The target was a bacterial phosphotransferase system EIIB component type 2/3 domain-containing protein.

Target sequence: MRIKSIMCCCGGGVGSSFIVQMNVESLLKKHGIEGVSVDHVSVSEISMHKVDLYVVGSDLAPFLKDKPRVVTLDNIMSMPELEEKPLAAFAAAEAE

Starting binder sequence: PSFREIAVENLLEQIVKKAGLPKEDYEEIADAIADDLSEKLDRLEAGEDFEIAAQEAIDMFRRKIEEYKDEGSPKIVKAIRTFIEMLQQ

Folding the sequences together gives this model.
Amino acid sequence: MRIKSIMCCCGGGVGSSFIVQMNVESLLKKHGIEGVSVDHVSVSEISMHKVDLYVVGSDLAPFLKDKPRVVTLDNIMSMPELEEKPLAAFAAAEAE
Amino acid sequence: PSFREIAVENLLEQIVKKAGLPKEDYEEIADAIADDLSEKLDRLEAGEDFEIAAQEAIDMFRRKIEEYKDEGSPKIVKAIRTFIEMLQQ
Repeated sequence: MRIKSIMCCCGGGVGSSFIVQMNVESLLKKHGIEGVSVDHVSVSEISMHKVDLYVVGSDLAPFLKDKPRVVTLDNIMSMPELEEKPLAAFAAAEAE
Repeated sequence: PSFREIAVENLLEQIVKKAGLPKEDYEEIADAIADDLSEKLDRLEAGEDFEIAAQEAIDMFRRKIEEYKDEGSPKIVKAIRTFIEMLQQ
């Protein structure tokens, strides 16, 4: 399947969910990936949204056990994680 | 372009949009604050505590607001206030 929607969330406070969204959007732009909707929500709302991919701070993984595609970031500013983990999720989805 | 450059551009676009400023103001806002934004994003990446580094950025930009108020730059003040609000969400 082709990923068309991404929801971002982080429990780190002070705009951290917004920062995850910004980093994911910047990653998509860097790799020329278009046609993907990216948003962020609060921790209390993340499980209520149906999207193709969730990108979250790793502390939030327990709330998303029932979701099909979840990327966890140990450091939301980590270039290695941002360059590696979301693209691996895109590739895995394409293989389905 | 580098990931950081793209991230700063994306952040500026969001700031201008959320501040209710027209797209034409992008260059003026970028000229005023892009270097400061890039520095603070680097600090957030390097910091051991995201919340502390984000608060340091807020404090610095509050001081910048006072400087730009004295210069009569209301669009830049509005953009900086918008960014601070985005960080405090």

Every structure here was computed, and every statement about binding is a prediction from a modelled interface, not a measurement.

The first step gave the binder phenylalanine in place of Leu44, which had rested on target Met77, and serine in place of Phe50, which had covered target Ser16, Ile19 and Ile76. Predicted affinity was lower, so the starting design remained the current lead. The model could not place the variant reliably, though a small polar serine may have left a nonpolar patch uncovered.

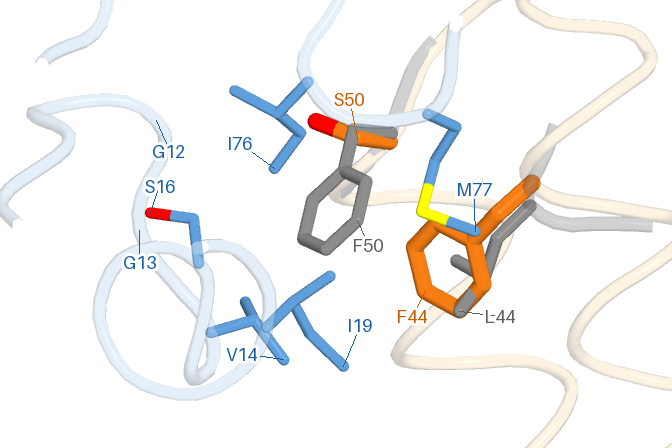
Binder Ser50 and Phe44, laid onto the earlier pose near target Ile19 and Met77, with old side chains gray, new ones orange and target residues blue. Only one of the repeated predictions is pictured each time, with dashes for its possible hydrogen bonds; the text counts only contacts that most of the models share.

The next step put serine in place of Ile6, methionine in place of Glu45 and tryptophan in place of Leu87. Ile6 had touched target Ser26, Lys29 and Lys30, Glu45 had met target Met77, and Leu87 had shared a backbone hydrogen bond with target Gly15. By the model, this variant was far less likely to bind. Its position was too uncertain to show which replacement mattered.

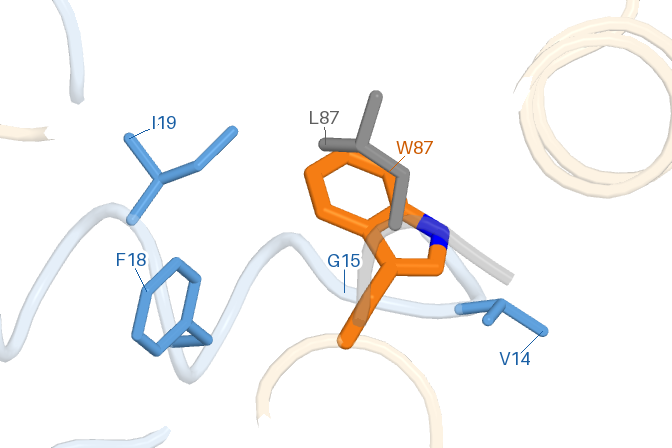
Tryptophan in place of binder Leu87, near target Gly15, Phe18 and Ile19.

Methionine in place of Phe3 came with glutamine in place of Glu45, the neighbor of target Met77. The Phe3 ring had nestled among target Asn23, Ser26, Leu27, Met79 and Leu82. The pair was predicted to destabilize the complex. No dependable arrangement emerged, but flexible methionine may have filled that site less well than a flat ring.

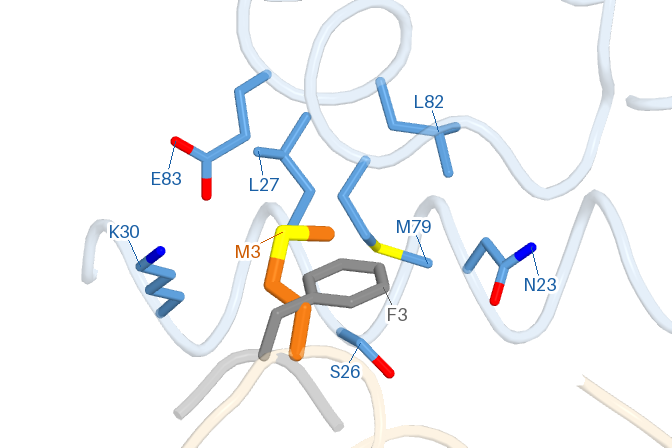
Methionine in place of binder Phe3, near target Leu27, Met79 and Leu82.

The same ring was exchanged again with histidine in place of Phe3, alongside valine in place of Met86, which had leaned on target Phe18. Predicted affinity fell sharply. The new contacts were unresolved, although histidine's polarity and valine's short reach could each have cost hydrophobic contact.

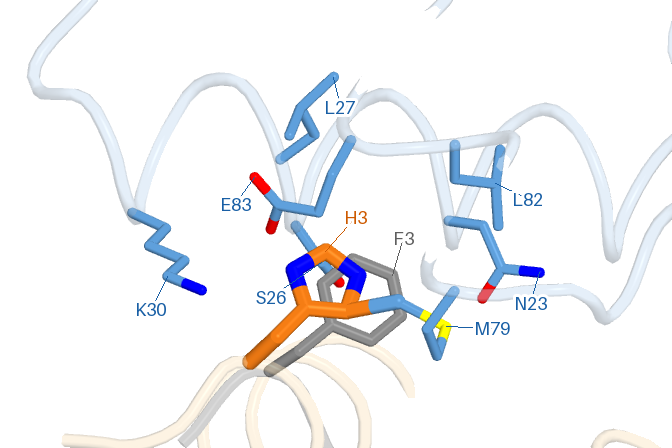
Histidine in place of binder Phe3, near target Leu27 and Met79.

Three replacements then fell on the binder's first helix: glutamine in place of Phe3, glutamine in place of Ile6 and valine in place of Asn10. The first two old residues had flanked target Ser26, and Asn10 had hydrogen-bonded to target Glu25. The set was predicted to destabilize the complex greatly. The model found no convincing fit, plausibly because two nonpolar contact residues had become polar.

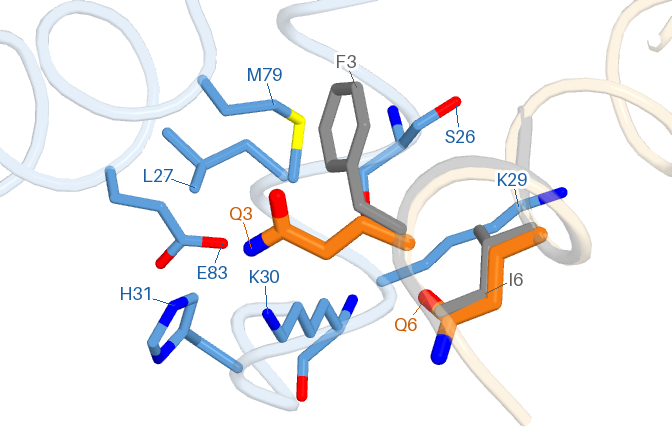
Glutamines in place of binder Phe3 and Ile6, laid onto the earlier pose near target Ser26, Leu27 and Lys30.

Leucine in place of Asn10, the partner of target Glu25, was paired with valine in place of Leu11, which had lain against target Phe18 and Met22. The model judged this variant less likely to bind and left its placement uncertain. Valine may have been too short to reach both of those nonpolar side chains.

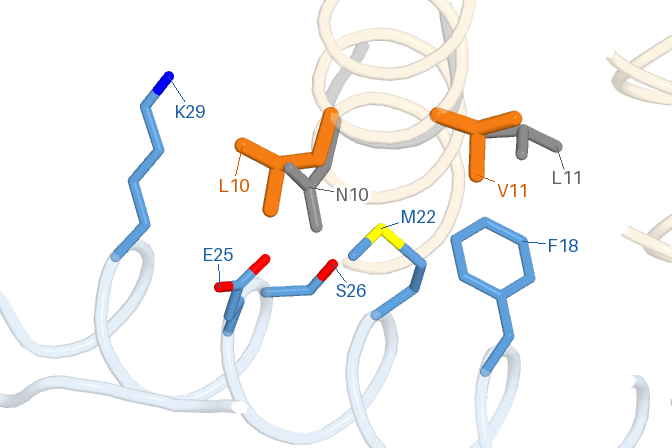
Leucine in place of binder Asn10 and valine in place of Leu11, near target Phe18, Met22 and Glu25.

The following step put glutamine in place of Ala7 and asparagine in place of Gln14. Ala7 had only grazed target Met22 and Ser26, as had Gln14 target Phe18 and Glu25. Predicted affinity was much higher, and the variant became the current lead. Gln7 hydrogen-bonded to target Asn23, which binder Phe3 no longer touched, and binder Leu87 gained contact with target Ile19. Since Asn14 merely brushed target Glu25, the longer polar reach at position 7 seemed the likelier cause, though neither replacement was tested alone.

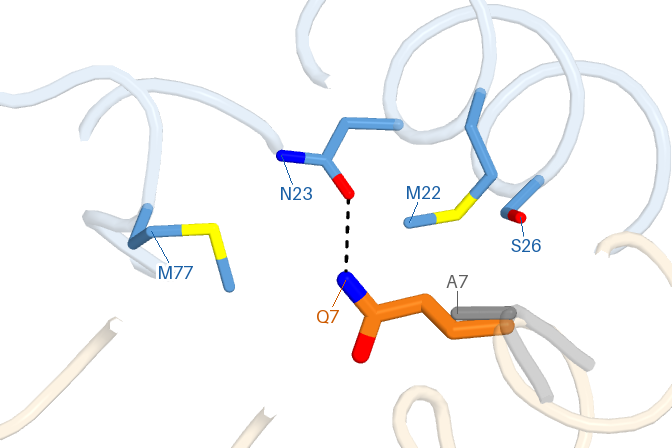
Glutamine in place of binder Ala7, near target Met22, Asn23 and Ser26.

Onto that design went leucine in place of Asn10 and aspartate in place of Glu45. Asn10 had been hydrogen-bonding to both target Glu25 and the backbone of target Met22, while Glu45 had touched target Met77. A large destabilization of the complex was predicted. Leu10 lay against Glu25 without either bond, Asp45 still reached Met77, and binder Leu87 left target Ile19. Leucine may have fitted too poorly to repay the lost bonds.

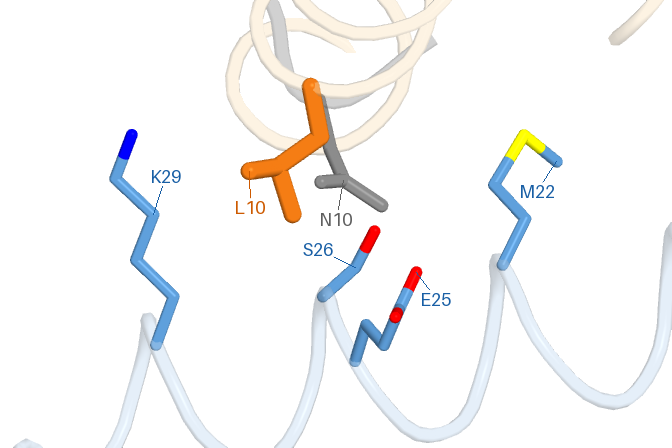
Leucine in place of binder Asn10, near target Met22 and Glu25.

Next came arginine in place of Glu13, which had formed a salt bridge with target Lys29, and valine in place of Phe50, which had spanned target Ser16, Ile19 and Ile76. Predicted affinity was lower. Arg13 found no stable partner, and Val50 kept only Ser16. Putting a positive charge near lysine probably hurt, while the cost of the smaller residue at position 50 was unclear.

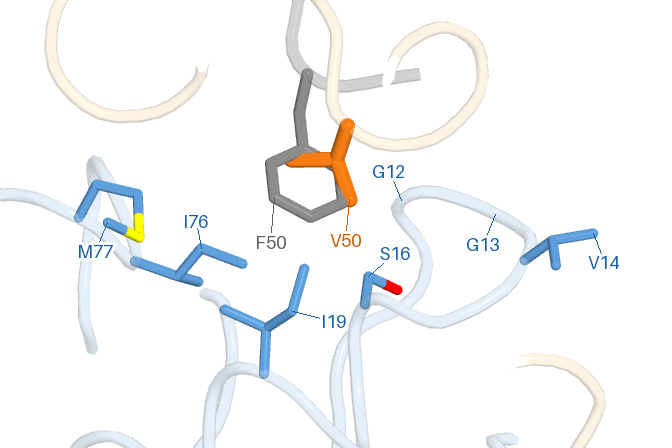
Valine in place of binder Phe50, near target Ser16, Ile19 and Ile76.

Valine in place of Phe3 was combined with tyrosine in place of Glu51. Phe3 had contacted target Ser26, Leu27, Met79 and Leu82, and Glu51 had sat against target Val14. Binding became far less likely, by the model. Val3 reached only target Lys30 and Met79, and binder Leu87 lost target Phe18 and Ile19. New hydrogen bonds to the target backbone, from Tyr51 to Gly12 and from binder Gln89 to Gly15, apparently could not offset the lost packing.

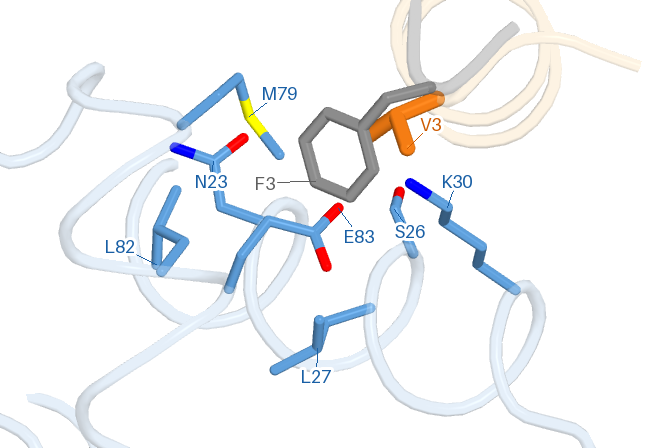
Valine in place of binder Phe3, near target Leu27, Lys30 and Met79.

Another step put valine in place of Asn10, removing the amide bonded to target Met22 and Glu25, and valine in place of Phe50, removing the ring over target Ser16, Ile19 and Ile76. The pair was predicted to stabilize the complex and was carried into the current lead. Val10 settled against target Glu25 and Ser26, and Val50 kept Ser16 and Ile76. Elsewhere, binder Glu9 formed a salt bridge with target Lys29, binder Asn14 bonded to target Glu25, and binder Leu41 met target Met22. Both valines had appeared in losing combinations, so the benefit may have depended on how the whole interface settled.

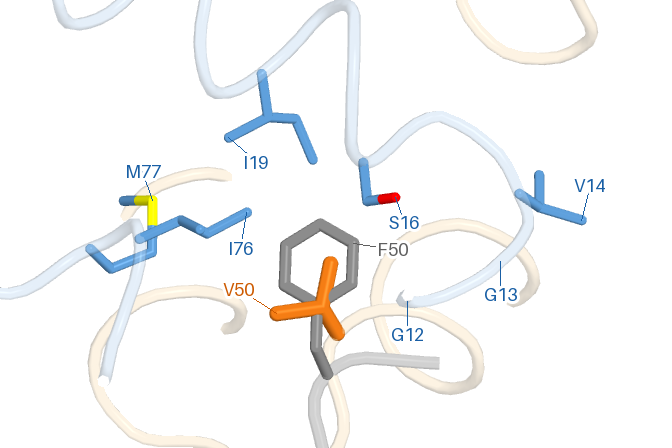
Valine in place of binder Phe50, beside target Ser16, Ile19 and Ile76.

Phenylalanine in place of Gln7, the hydrogen-bond partner of target Asn23, came with proline in place of Val50, which had touched target Ser16 and Ile76. Predicted affinity dropped. Phe7 lay across target Met22, Asn23 and Ser26, while Pro50 retained only Ile76. The ring's broader contact may not have replaced the hydrogen bond, and proline may have disturbed the binder's third helix.

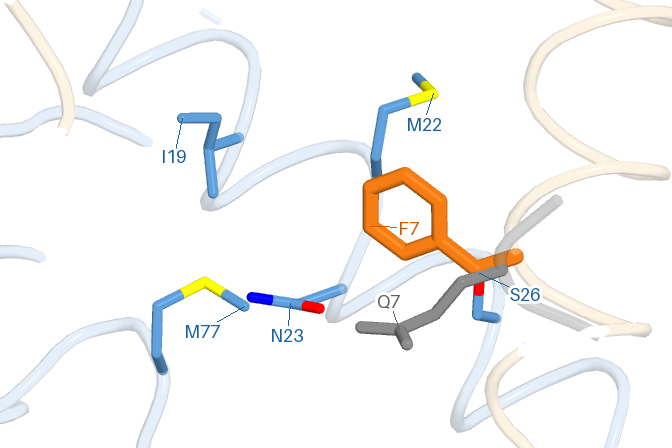
Phenylalanine in place of binder Gln7, near target Met22, Asn23 and Ser26.

The next step brought phenylalanine in place of Lys40, phenylalanine in place of Val50 and leucine in place of Met86. Lys40 had lacked a lasting target contact, Val50 had touched target Ser16 and Ile76, and Met86 had rested on target Phe18. Predicted affinity was higher, making this the current lead. Phe40 reached target Ile19, the restored Phe50 covered target Gly15, Ser16 and Ile19, and Leu86 kept Phe18. Binder Gln7 and Val10 also gained contact with target Met22, as did binder Asn14 with Phe18. Fuller burial of this nonpolar surface was a likely reason, with the credit belonging to the set.

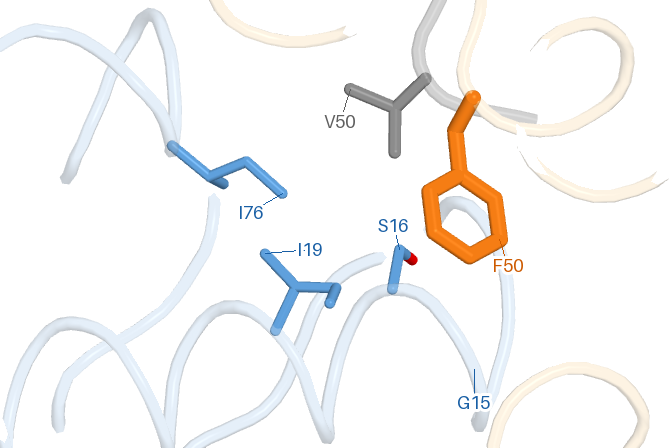
Phenylalanine in place of binder Val50, near target Gly15, Ser16 and Ile19.

Valine in place of Phe3 was then tried with phenylalanine in place of Leu11 and tryptophan in place of Glu45. Phe3 had touched target Ser26, Leu27, Lys30 and Met79, Leu11 had met target Phe18 and Met22, and Glu45 had skimmed target Met77. The combination was predicted to destabilize the complex severely. Phe11 added target Ile19 and Trp45 reached Met79, but Val3 lost Ser26 and Leu27. This again suggested that contacts elsewhere could not substitute for the ring at position 3.

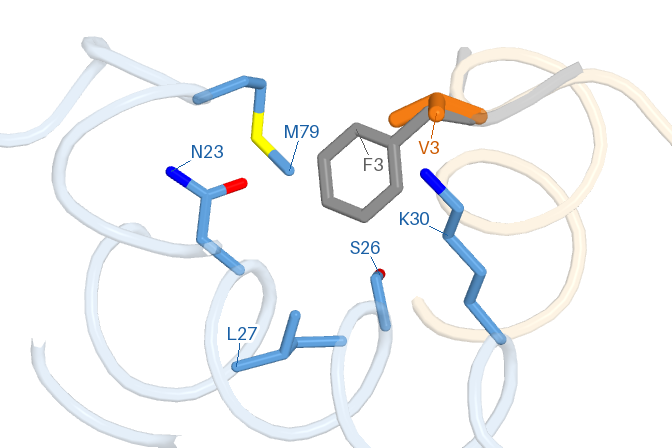
Valine in place of binder Phe3, beside target Ser26, Leu27, Lys30 and Met79.

Phenylalanine in place of Val10, which had fitted against target Met22, Glu25 and Ser26, accompanied phenylalanine in place of binder Tyr26, which had made no consistent target contact. The model rated this variant much less likely to bind. Phe10 touched target Glu25, Ser26 and Lys29. Binder Glu13 lost its salt bridge to Lys29, and binder Asn14 its hydrogen bonds to target Gln21 and Glu25, so the bulky ring had probably crowded its polar neighbors.

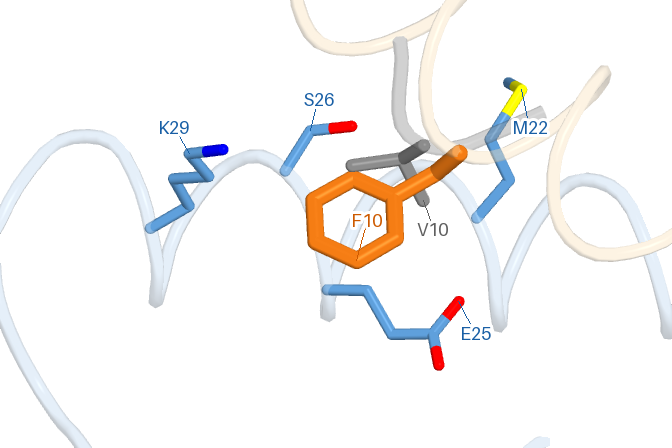
Phenylalanine in place of binder Val10, near target Glu25, Ser26 and Lys29.

A further step put threonine in place of Gln7 and arginine in place of Glu13. Gln7 had touched target Met22 and bonded to target Asn23, while Glu13 had paired with target Lys29. Predicted affinity was far lower. Thr7 hydrogen-bonded to target Ser26 instead, and Arg13 again had no regular partner. Threonine was presumably too short for Asn23, and the charge reversal likely added to the loss.

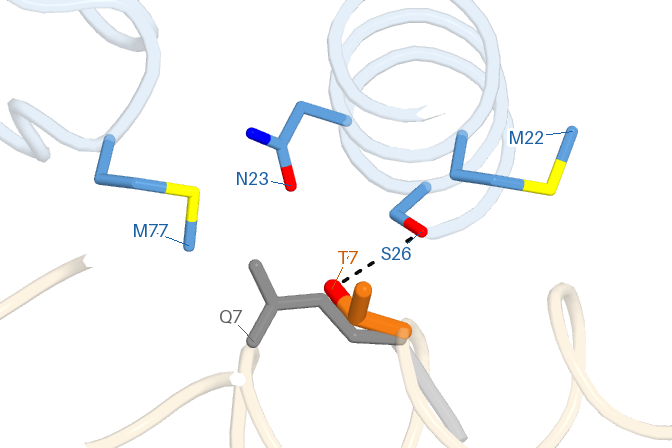
Threonine in place of binder Gln7, near target Asn23 and Ser26.

Histidine in place of Gln7, which had engaged target Met22 and Asn23, was joined by methionine in place of Leu86, the neighbor of target Phe18. Together they were predicted to destabilize the complex strongly. His7 still bonded to Asn23 and touched target Ser26, and Met86 kept Phe18, so local contacts explained little. Wider shifts may have mattered: binder Val10 left Met22, binder Asn14 traded Phe18 for Met22, and binder Gln89 lost its hydrogen bond to target His40.

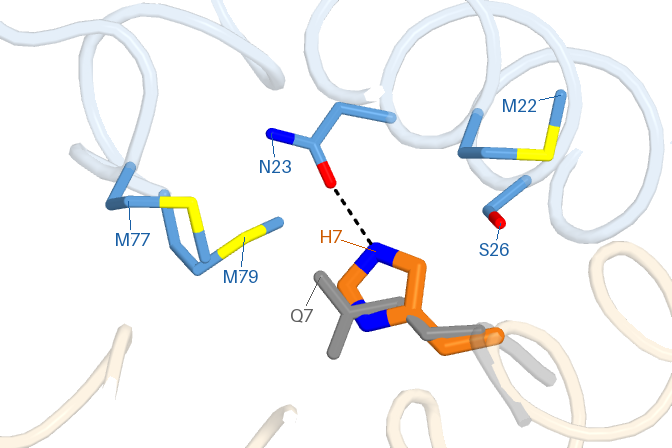
Histidine in place of binder Gln7, near target Met22, Asn23 and Ser26.

Tyrosine in place of Ile6 was paired with leucine in place of Gln89. Ile6 had lain along target Ser26, Lys29 and Lys30, and Gln89 had touched target Val14 and bonded to target His40. Predicted affinity was essentially unchanged, and the current lead was kept. Tyr6 held the same neighbors, while Leu89 stayed on Val14 and formed a backbone hydrogen bond with it. Both sites seemed tolerant, although opposing effects could have cancelled.

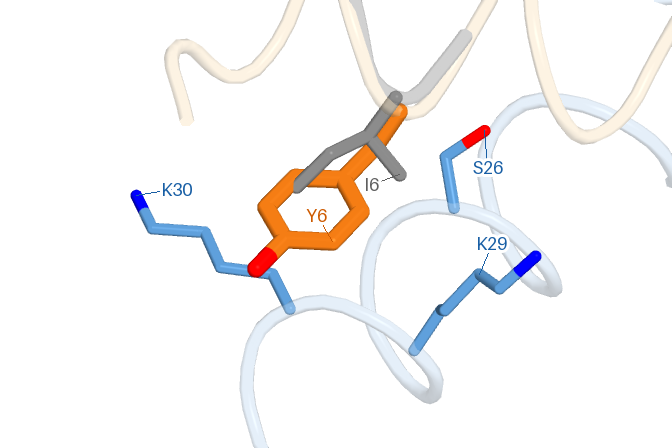
Tyrosine in place of binder Ile6, near target Ser26, Lys29 and Lys30.

The best design overall carried glutamine in place of Ala7, valine in place of Asn10, asparagine in place of Gln14, phenylalanine in place of Lys40 and leucine in place of Met86. Its interface was modelled with confidence, and its predicted affinity was far higher than that of the start.

Its sequence: PSFREIQVEVLLENIVKKAGLPKEDYEEIADAIADDLSEFLDRLEAGEDFEIAAQEAIDMFRRKIEEYKDEGSPKIVKAIRTFIELLQQ

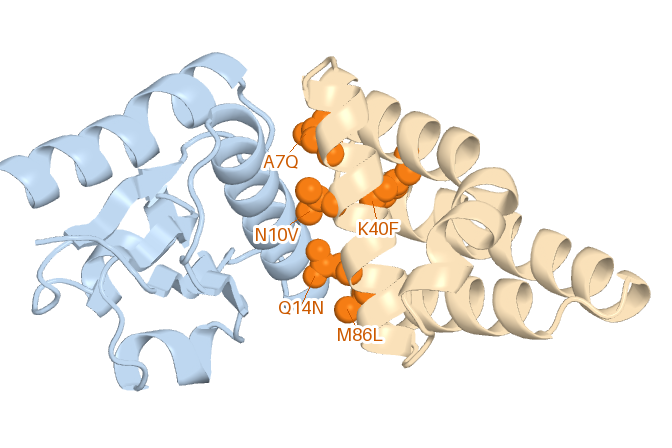
The whole final complex, with the target pale blue, the binder pale orange and side chains that differ from the start as orange spheres.

The predictions favored a binder that covered the target's nonpolar Phe18, Ile19 and Met22 with hydrophobic side chains, here leucines at binder positions 11, 41, 44 and 86 and phenylalanines at 40 and 50, although valine served at 50 in one combination. They also favored phenylalanine at binder position 3, against target Leu27 and Met79, a sizeable residue such as isoleucine or tyrosine at 6, and a compact valine at 10. Around this packing, the preferred polar pairings were binder Gln7 with target Asn23, binder Asn14 with target Gln21 and Glu25, and binder Glu9 and Glu13 with target Lys29.

The choices to avoid in the binder, by the model, were replacing Phe3 or Gln7, placing leucine or phenylalanine at position 10, and putting a positive charge at 13. Each was tested only alongside other replacements, so the warnings that recurred across different combinations were the best supported.